User: The target is the type II secretion system protein GspG C-terminal domain-containing protein from Oceanidesulfovibrio indonesiensis.

Target sequence: MMQSFVTKLLALGLSLGLIAGNAEDIERFYHEVTAQTLYVVSAMDMRNIGMMLDYEYVRTGRYPDKSRFEDWMRKTFKENQSRELALDVWGTPWEYSTSAKGKTFRLVSAGPDTLHGTDDDLVYTGP

Starting nanobody, numbered sequentially: QVQLVESGGGLVQSGDSLRLSCTASGRISRNDFMGWYRQAPGKRRELVADIVGGVFINYADSVKGRFTISRDNTKDTVYLQMNSLKPEDTAVYYCNAYIIKGGESYWGKGTQVTVSS

Predicted starting complex, target first:
């Protein structure tokens, strides 16, 4: 799905770039479009997870504990999506935590460098 | 580091329309969320609508079909077109920007929308 979208954007870029005959500009355009797309997809995934976490909070009065998060993800997204949401778009497991009382949550993607604790971490918090 | 300024609120009658606007000073990426929340007296602040990537929009169920969010990335401005307003829409409306790198949320001061019967 994301692969098909990126392929269509690449084909458009190649068509336009053939006018200029500049392969470096085409490749740079492709990389910029791909990077932007991955950030947007990651933001959307994190919001979807956050919305389902908020639903759990409304239903039970608390966010799932860190120890239950992976099982909760599998159970929650089994019906809507495959296990694609077990990892961020760069293939890295989510980092998830809650406050001691389960009243707030923090969801972290390591971002493109696949290293947690760096400047490209993506963070989604709630409620 | 980011300041948000709302405008467009006011007093209107049931069935009327209003358009809210919010302009950011500072850097907001198209990969960040911009949107609108509202808070009625005695209630929690709730999401009304937000937008990311220019194409991914979420609406609260209570406003679907009546409200439309849009974003002008060239001016770092987000709009909320509110049609068929109801007394239940009465609230302070807050502009929000959520910067997904690092997880920072920025809020405007809010604009009052009051819908009389």
């Amino acid at each position: 799905m994301m692969q098909s979208f990126v392929t269509k954007l690449l084909a458009l870029g190649l068509s336009l770039g053939l006018i200029a005959g500049n392969a470096e500009d085409i490749e740079r355009f492709y990389h910029e479009v791909t990077a932007q797309t991955l950030y947007v997809v990651s933001a959307m995934d994190m919001r979807n997870i956050g919305m389902m976490l908020d639903y759990e909070y409304v239903r039970t009065g608390r966010y799932p504990d860190k120890s239950r998060f992976e099982d909760w993800m599998r159970k929650t997204f089994k019906e809507n999506q495959s296990r694609e949401l077990a990892l961020d778009v760069w293939g890295t497991p989510w980092e998830y935590s809650t406050s001691a009382k389960g009243k707030t949550f923090r969801l972290v993607s390591a971002g493109p460098d696949t290293l947690h604790g760096t400047d490209d971490d993506l963070v989604y918090t709630g409620p | 580091q980011v300041q948000l300024v709302e405008s467009g609120g006011g007093l209107v009658q049931s069935g009327d329309s209003l358009r809210l606007s919010c302009t950011a000073s500072g850097r907001i990426s198209r990969n960040d969320f911009m949107g609108w929340y509202r808070q009625a007296p005695g209630k929690r602040r709730e999401l009304v609508a937000d937008i990311v990537g220019g194409v991914f929009i979420n609406y609260a169920d209570s406003v679907k079909g009546r409200f439309t969010i849009s974003r002008d990335n060239t001016k770092d401005t987000v709009y909320l077109q509110m049609n068929s307003l109801k007394p239940e829409d009465t609230a302070v409306y807050y502009c929000n920007a959520y910067i997904i790198k690092g997880g920072e949320s920025y809020w405007g001061k809010g604009t009052q929308v009051t819908v009389s019967s």

Advisor: Every structure and binding outcome here comes from computational prediction, not measurement.

User: What do the nanobody replacements V52S, K101R and G103W do?

Advisor: Predicted binding is sharply reduced, so the starting design remains the template. There, K101 in CDR3 rests against target Y39, while V52 in CDR2 and G103 only graze target A43 and V123. The variant has no reliable pose, leaving the cause unclear.

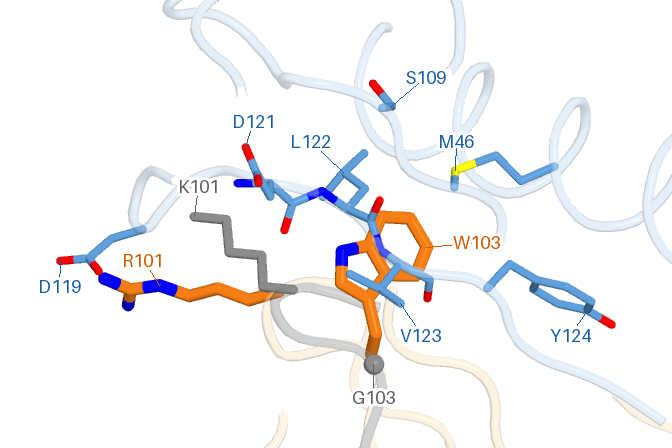
G103W and K101R are overlaid on the template's pose near target D121, L122 and V123, with old side chains gray, new ones orange and target residues blue. Each close-up shows one of several predicted models, with close polar atoms joined by dashes; the text counts only contacts that most of the models share.

User: What about D32N and F56G?

Advisor: Predicted binding is improved, and this variant becomes the template. In CDR2, F56 lies against target V40 and M44, whereas G56 hydrogen-bonds to target R47 through its backbone. Dropping the ring may let the loop approach that arginine. Position 32 in CDR1 makes no lasting contact either way, though its contribution cannot be excluded.

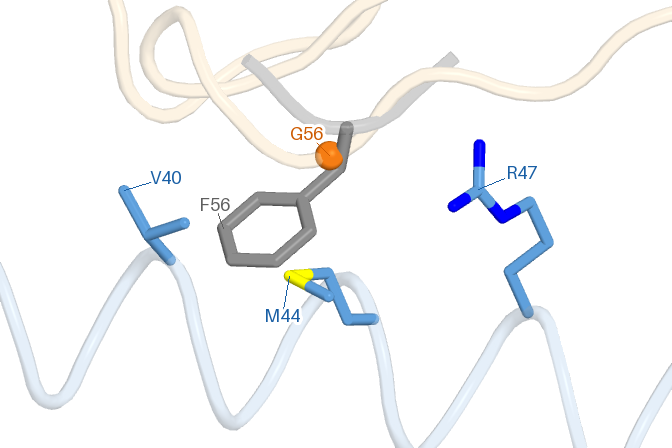
F56G is shown with target V40, M44 and R47.

User: How do K101H and G103M fare?

Advisor: They are predicted to be severely damaging. In this template, K101 lies along target D120 and L122, and G103 brushes V123. Histidine is shorter and usually uncharged, which may suit the acidic neighborhood less, but no dependable pose emerges to check this.

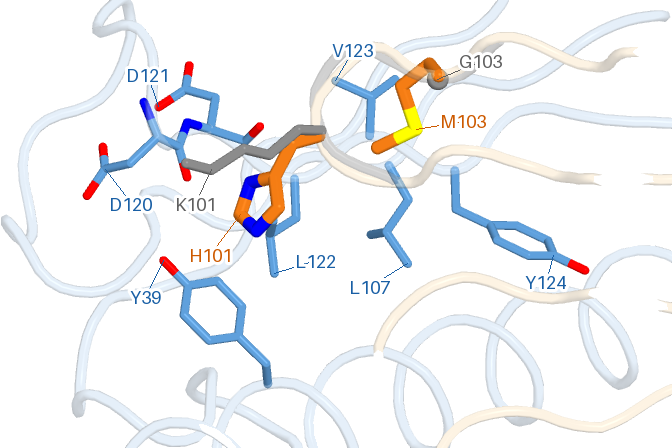
G103M and K101H are overlaid on the template's pose near target D120, L122 and V123.

User: And Y98L with I100V in CDR3?

Advisor: Predicted affinity is lower. Leucine still meets target Y124 but loses tyrosine's hydrogen bond to the V123 backbone. Valine keeps its own backbone bond to V123 and contacts with target A43 and L122, yet no longer reaches M46. These losses plausibly outweigh new contacts from nanobody framework R44 to target Y57 and Y63.

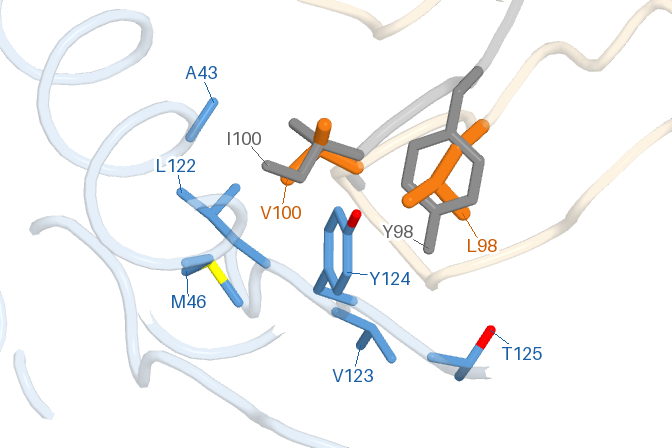
I100V and Y98L are shown with target M46, L122, V123 and Y124.

User: What happens with F33Y and Y98F?

Advisor: The pair is computed to be highly unfavorable, and its pose is uncertain. One replacement adds a hydroxyl to the CDR1 ring that sits against target A43 and R47. The other removes the hydroxyl available to bond with target V123. Either could be responsible.

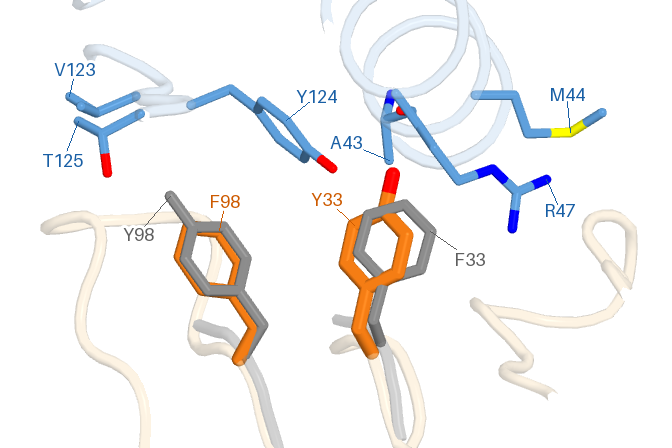
F33Y and Y98F are overlaid on the template's pose near target A43, R47, V123 and Y124.

User: What about R30D, F33W and Y98W?

Advisor: Predicted binding is reduced. W33 keeps the contacts with target A43 and R47, adding M44 and a hydrogen bond to the A43 backbone. W98 preserves tyrosine's interactions with target V123 and Y124, while position 30 stays marginal. These contacts do not explain the decline.

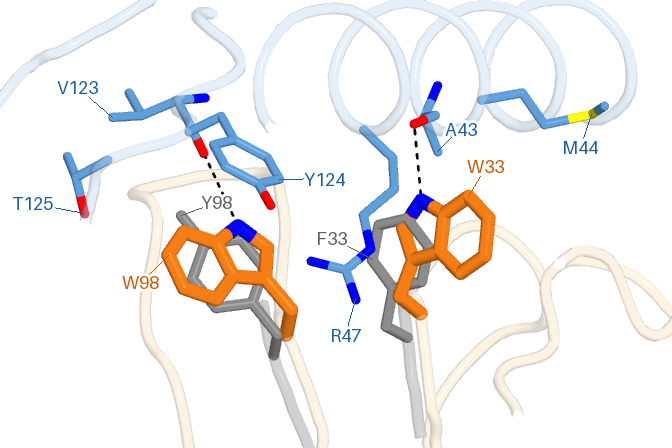
F33W and Y98W are shown with target A43, M44, R47, V123 and Y124.

User: How about G56N and G102V?

Advisor: Predicted affinity is far lower, with no trustworthy pose. G56 supplies the backbone bond to target R47, and G102 in CDR3 skims target D121 and V123. Glycine permits backbone shapes that other residues resist, so either replacement might strain its loop.

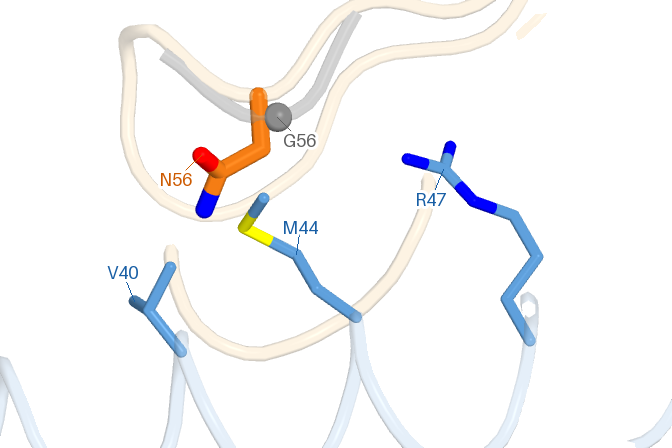
G56N is overlaid on the template's pose near target V40, M44 and R47.

User: What follows from F33I and D50W?

Advisor: Together they are predicted to be very damaging, and the binding position is unresolved. The template holds target R47 with both the F33 ring and a salt bridge from D50 in CDR2. Removing the aromatic face and the negative charge probably leaves that arginine poorly matched.

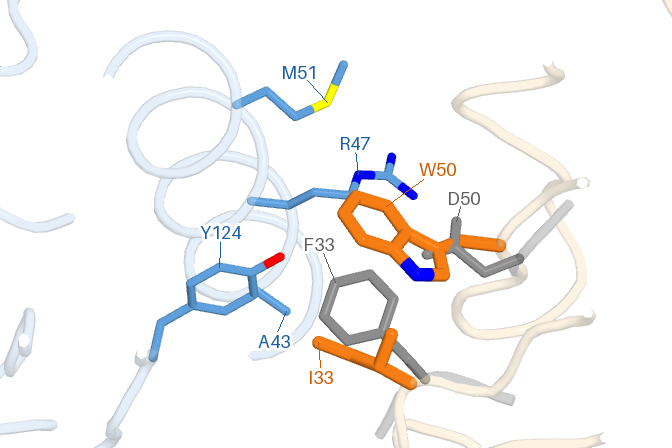
F33I and D50W are overlaid on the template's pose near target A43, R47 and M51.

User: And F33W, K101F and G102F?

Advisor: Predicted binding is greatly reduced. F33W enlarges the ring beside target A43 and R47, while the phenylalanines replace a lysine and a glycine near target D120 and D121. That acidic loop may accommodate oily rings poorly, but without a convincing pose this is conjecture.

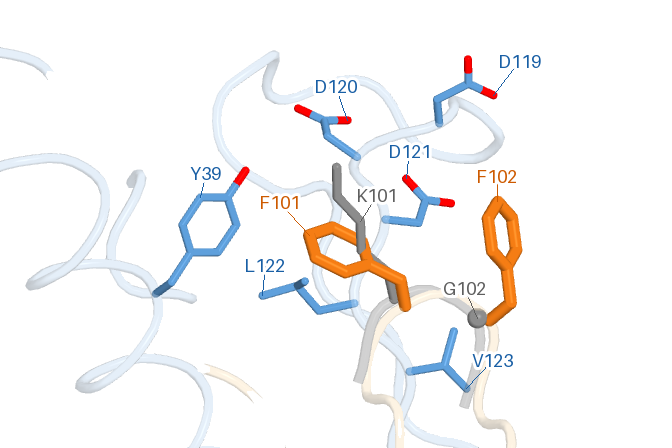
K101F and G102F are shown with target Y39, D120, D121 and L122.

User: What do R30G, N31F and I57Q do?

Advisor: They are predicted to be advantageous, and the variant becomes the template. In CDR1, N31 contacts only target Y39, whereas F31 spreads across Q36, Y39 and V40, a helical surface that appears to suit a flat hydrophobic ring. Positions 30 and 57 remain peripheral. Nanobody F33, V52 and N58 also gain contacts with target Y124, M44 and R47, respectively. No single replacement can take the credit.

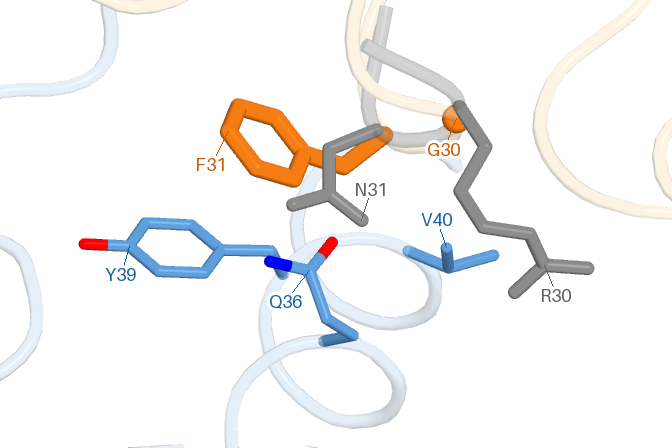
N31F and R30G are shown with target Q36, Y39 and V40.

User: What about G53Y and N58F in CDR2?

Advisor: Predicted affinity is lower. F58 extends the contact with target R47 to N48 and M51, while position 53 still only grazes target V40. However, the nanobody shifts and F31 leaves its helical patch, which probably costs more than is gained.

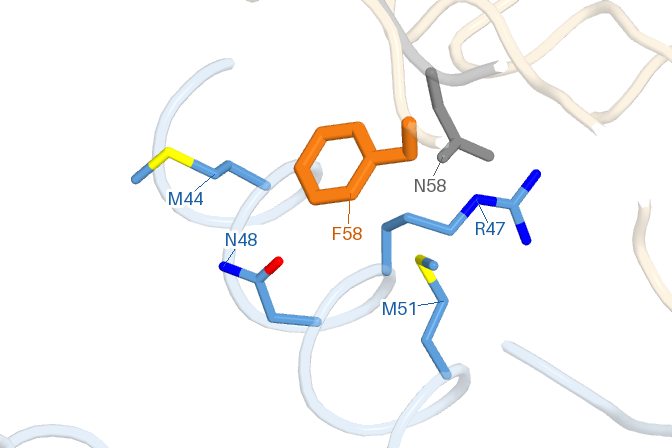
N58F is shown with target M44, R47, N48 and M51.

User: How do F31Y, G56N and Y98W fare?

Advisor: This combination is computed to be strongly unfavorable. Y31 covers the same target residues as F31. However, N56 trades the backbone bond to target R47 for contact with M44, and W98 rests on target V123 and Y124 without bonding to V123. Losing those hydrogen bonds is a plausible cause.

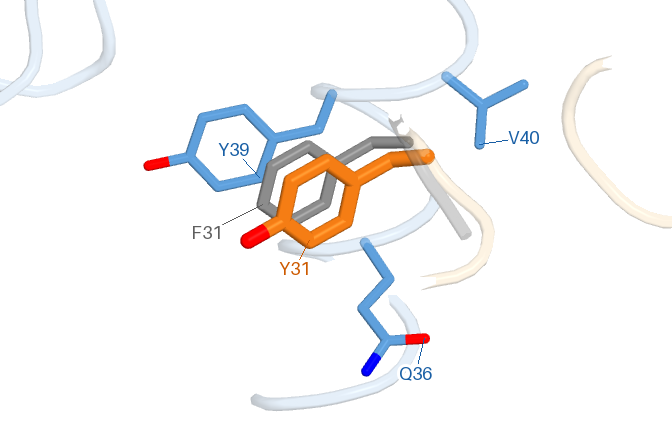
F31Y is shown with target Q36, Y39 and V40.

User: And G53M with K101V?

Advisor: Predicted binding is heavily reduced. K101 hydrogen-bonds to target Y39 in this template, whereas valine merely sits against Y39 and L122. M53 stays marginal beside target V40. The pose moves and F31 loses its patch, as with G53Y, suggesting that bulk at position 53 may displace the nanobody.

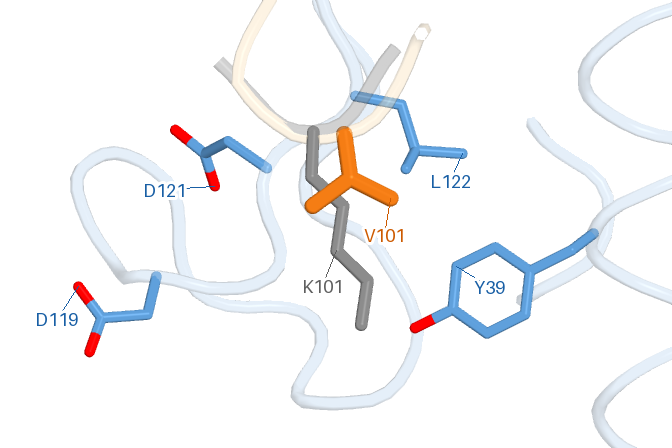
K101V is shown with target Y39, D119, D121 and L122.

User: What about reverting with F31N and G56F?

Advisor: Predicted affinity is much lower. N31 keeps target Y39 and V40 but loses Q36, and F56 returns to V40 and M44, giving up the bond to R47. The contacts recently gained by nanobody F33, V52 and N58 also vanish. This supports F31 and G56 as a pair without separating their effects.

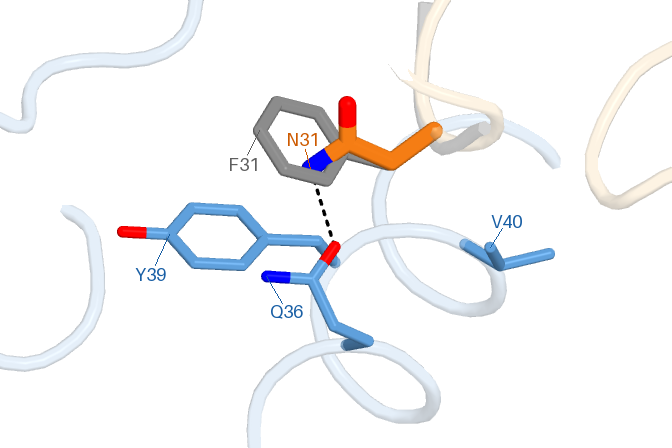
F31N is shown with target Q36, Y39 and V40.

User: What happens with V52F and K101R?

Advisor: They are predicted to be highly damaging. F52 widens valine's contact with target M44 to include V40 and A43. R101 leaves target Y39 to lie against D120 and bond with the D119 backbone. Meanwhile, nanobody F31 loses target V40 and F33 loses Y124, so the larger side chains may disturb their neighbors.

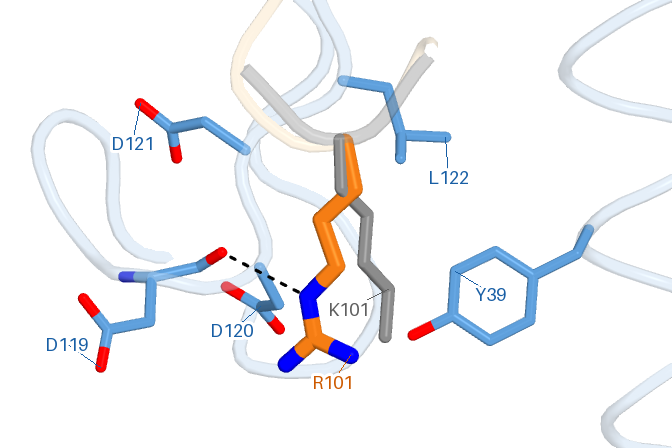
K101R is shown with target Y39, D119 and D120.

User: And D50N with N58D?

Advisor: Predicted binding is sharply reduced, and the pose shifts. N50 offers target R47 a neutral hydrogen bond instead of a salt bridge, while D58 contacts R47 as asparagine does but forms no bridge. The negative charge seems to work better from position 50.

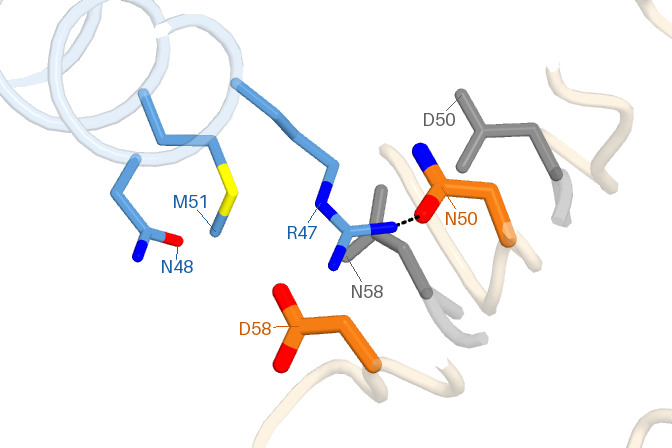
N58D and D50N are shown with target R47, N48 and M51.

User: Which design is best overall?

Advisor: The template carrying R30G, N31F, D32N, F56G and I57Q has far higher predicted affinity than the start, although its modelled interface is only moderately certain.

Its sequence is: QVQLVESGGGLVQSGDSLRLSCTASGRISGFNFMGWYRQAPGKRRELVADIVGGVGQNYADSVKGRFTISRDNTKDTVYLQMNSLKPEDTAVYYCNAYIIKGGESYWGKGTQVTVSS

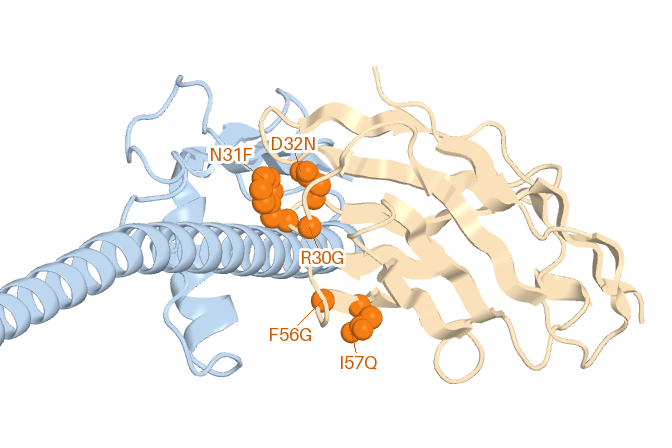
The whole complex shows the target in pale blue, the nanobody in pale orange and side chains differing from the start as orange spheres.

User: What does this target want from a binder?

Advisor: The predictions favor surrounding target R47 with an acidic D50, an aromatic F33, a compact N58 and the backbone of G56. Along the same helix, they favor a phenylalanine at 31 covering target Q36, Y39 and V40, a modest hydrophobic V52 against M44, and K101 bonding to Y39. At the target's strand, they favor Y98 against Y124 and bonded to V123, with hydrophobic I100 spanning A43 and L122. The backbones of I100 and G102 pair with target V123 and D121.

They disfavor neutralizing D50, replacing K101, shrinking Y98 and I100, or adding side chains at glycines 53, 56, 102 and 103, though all this comes from combined replacements. Extra contacts from larger residues do not raise predicted affinity when existing ones are displaced.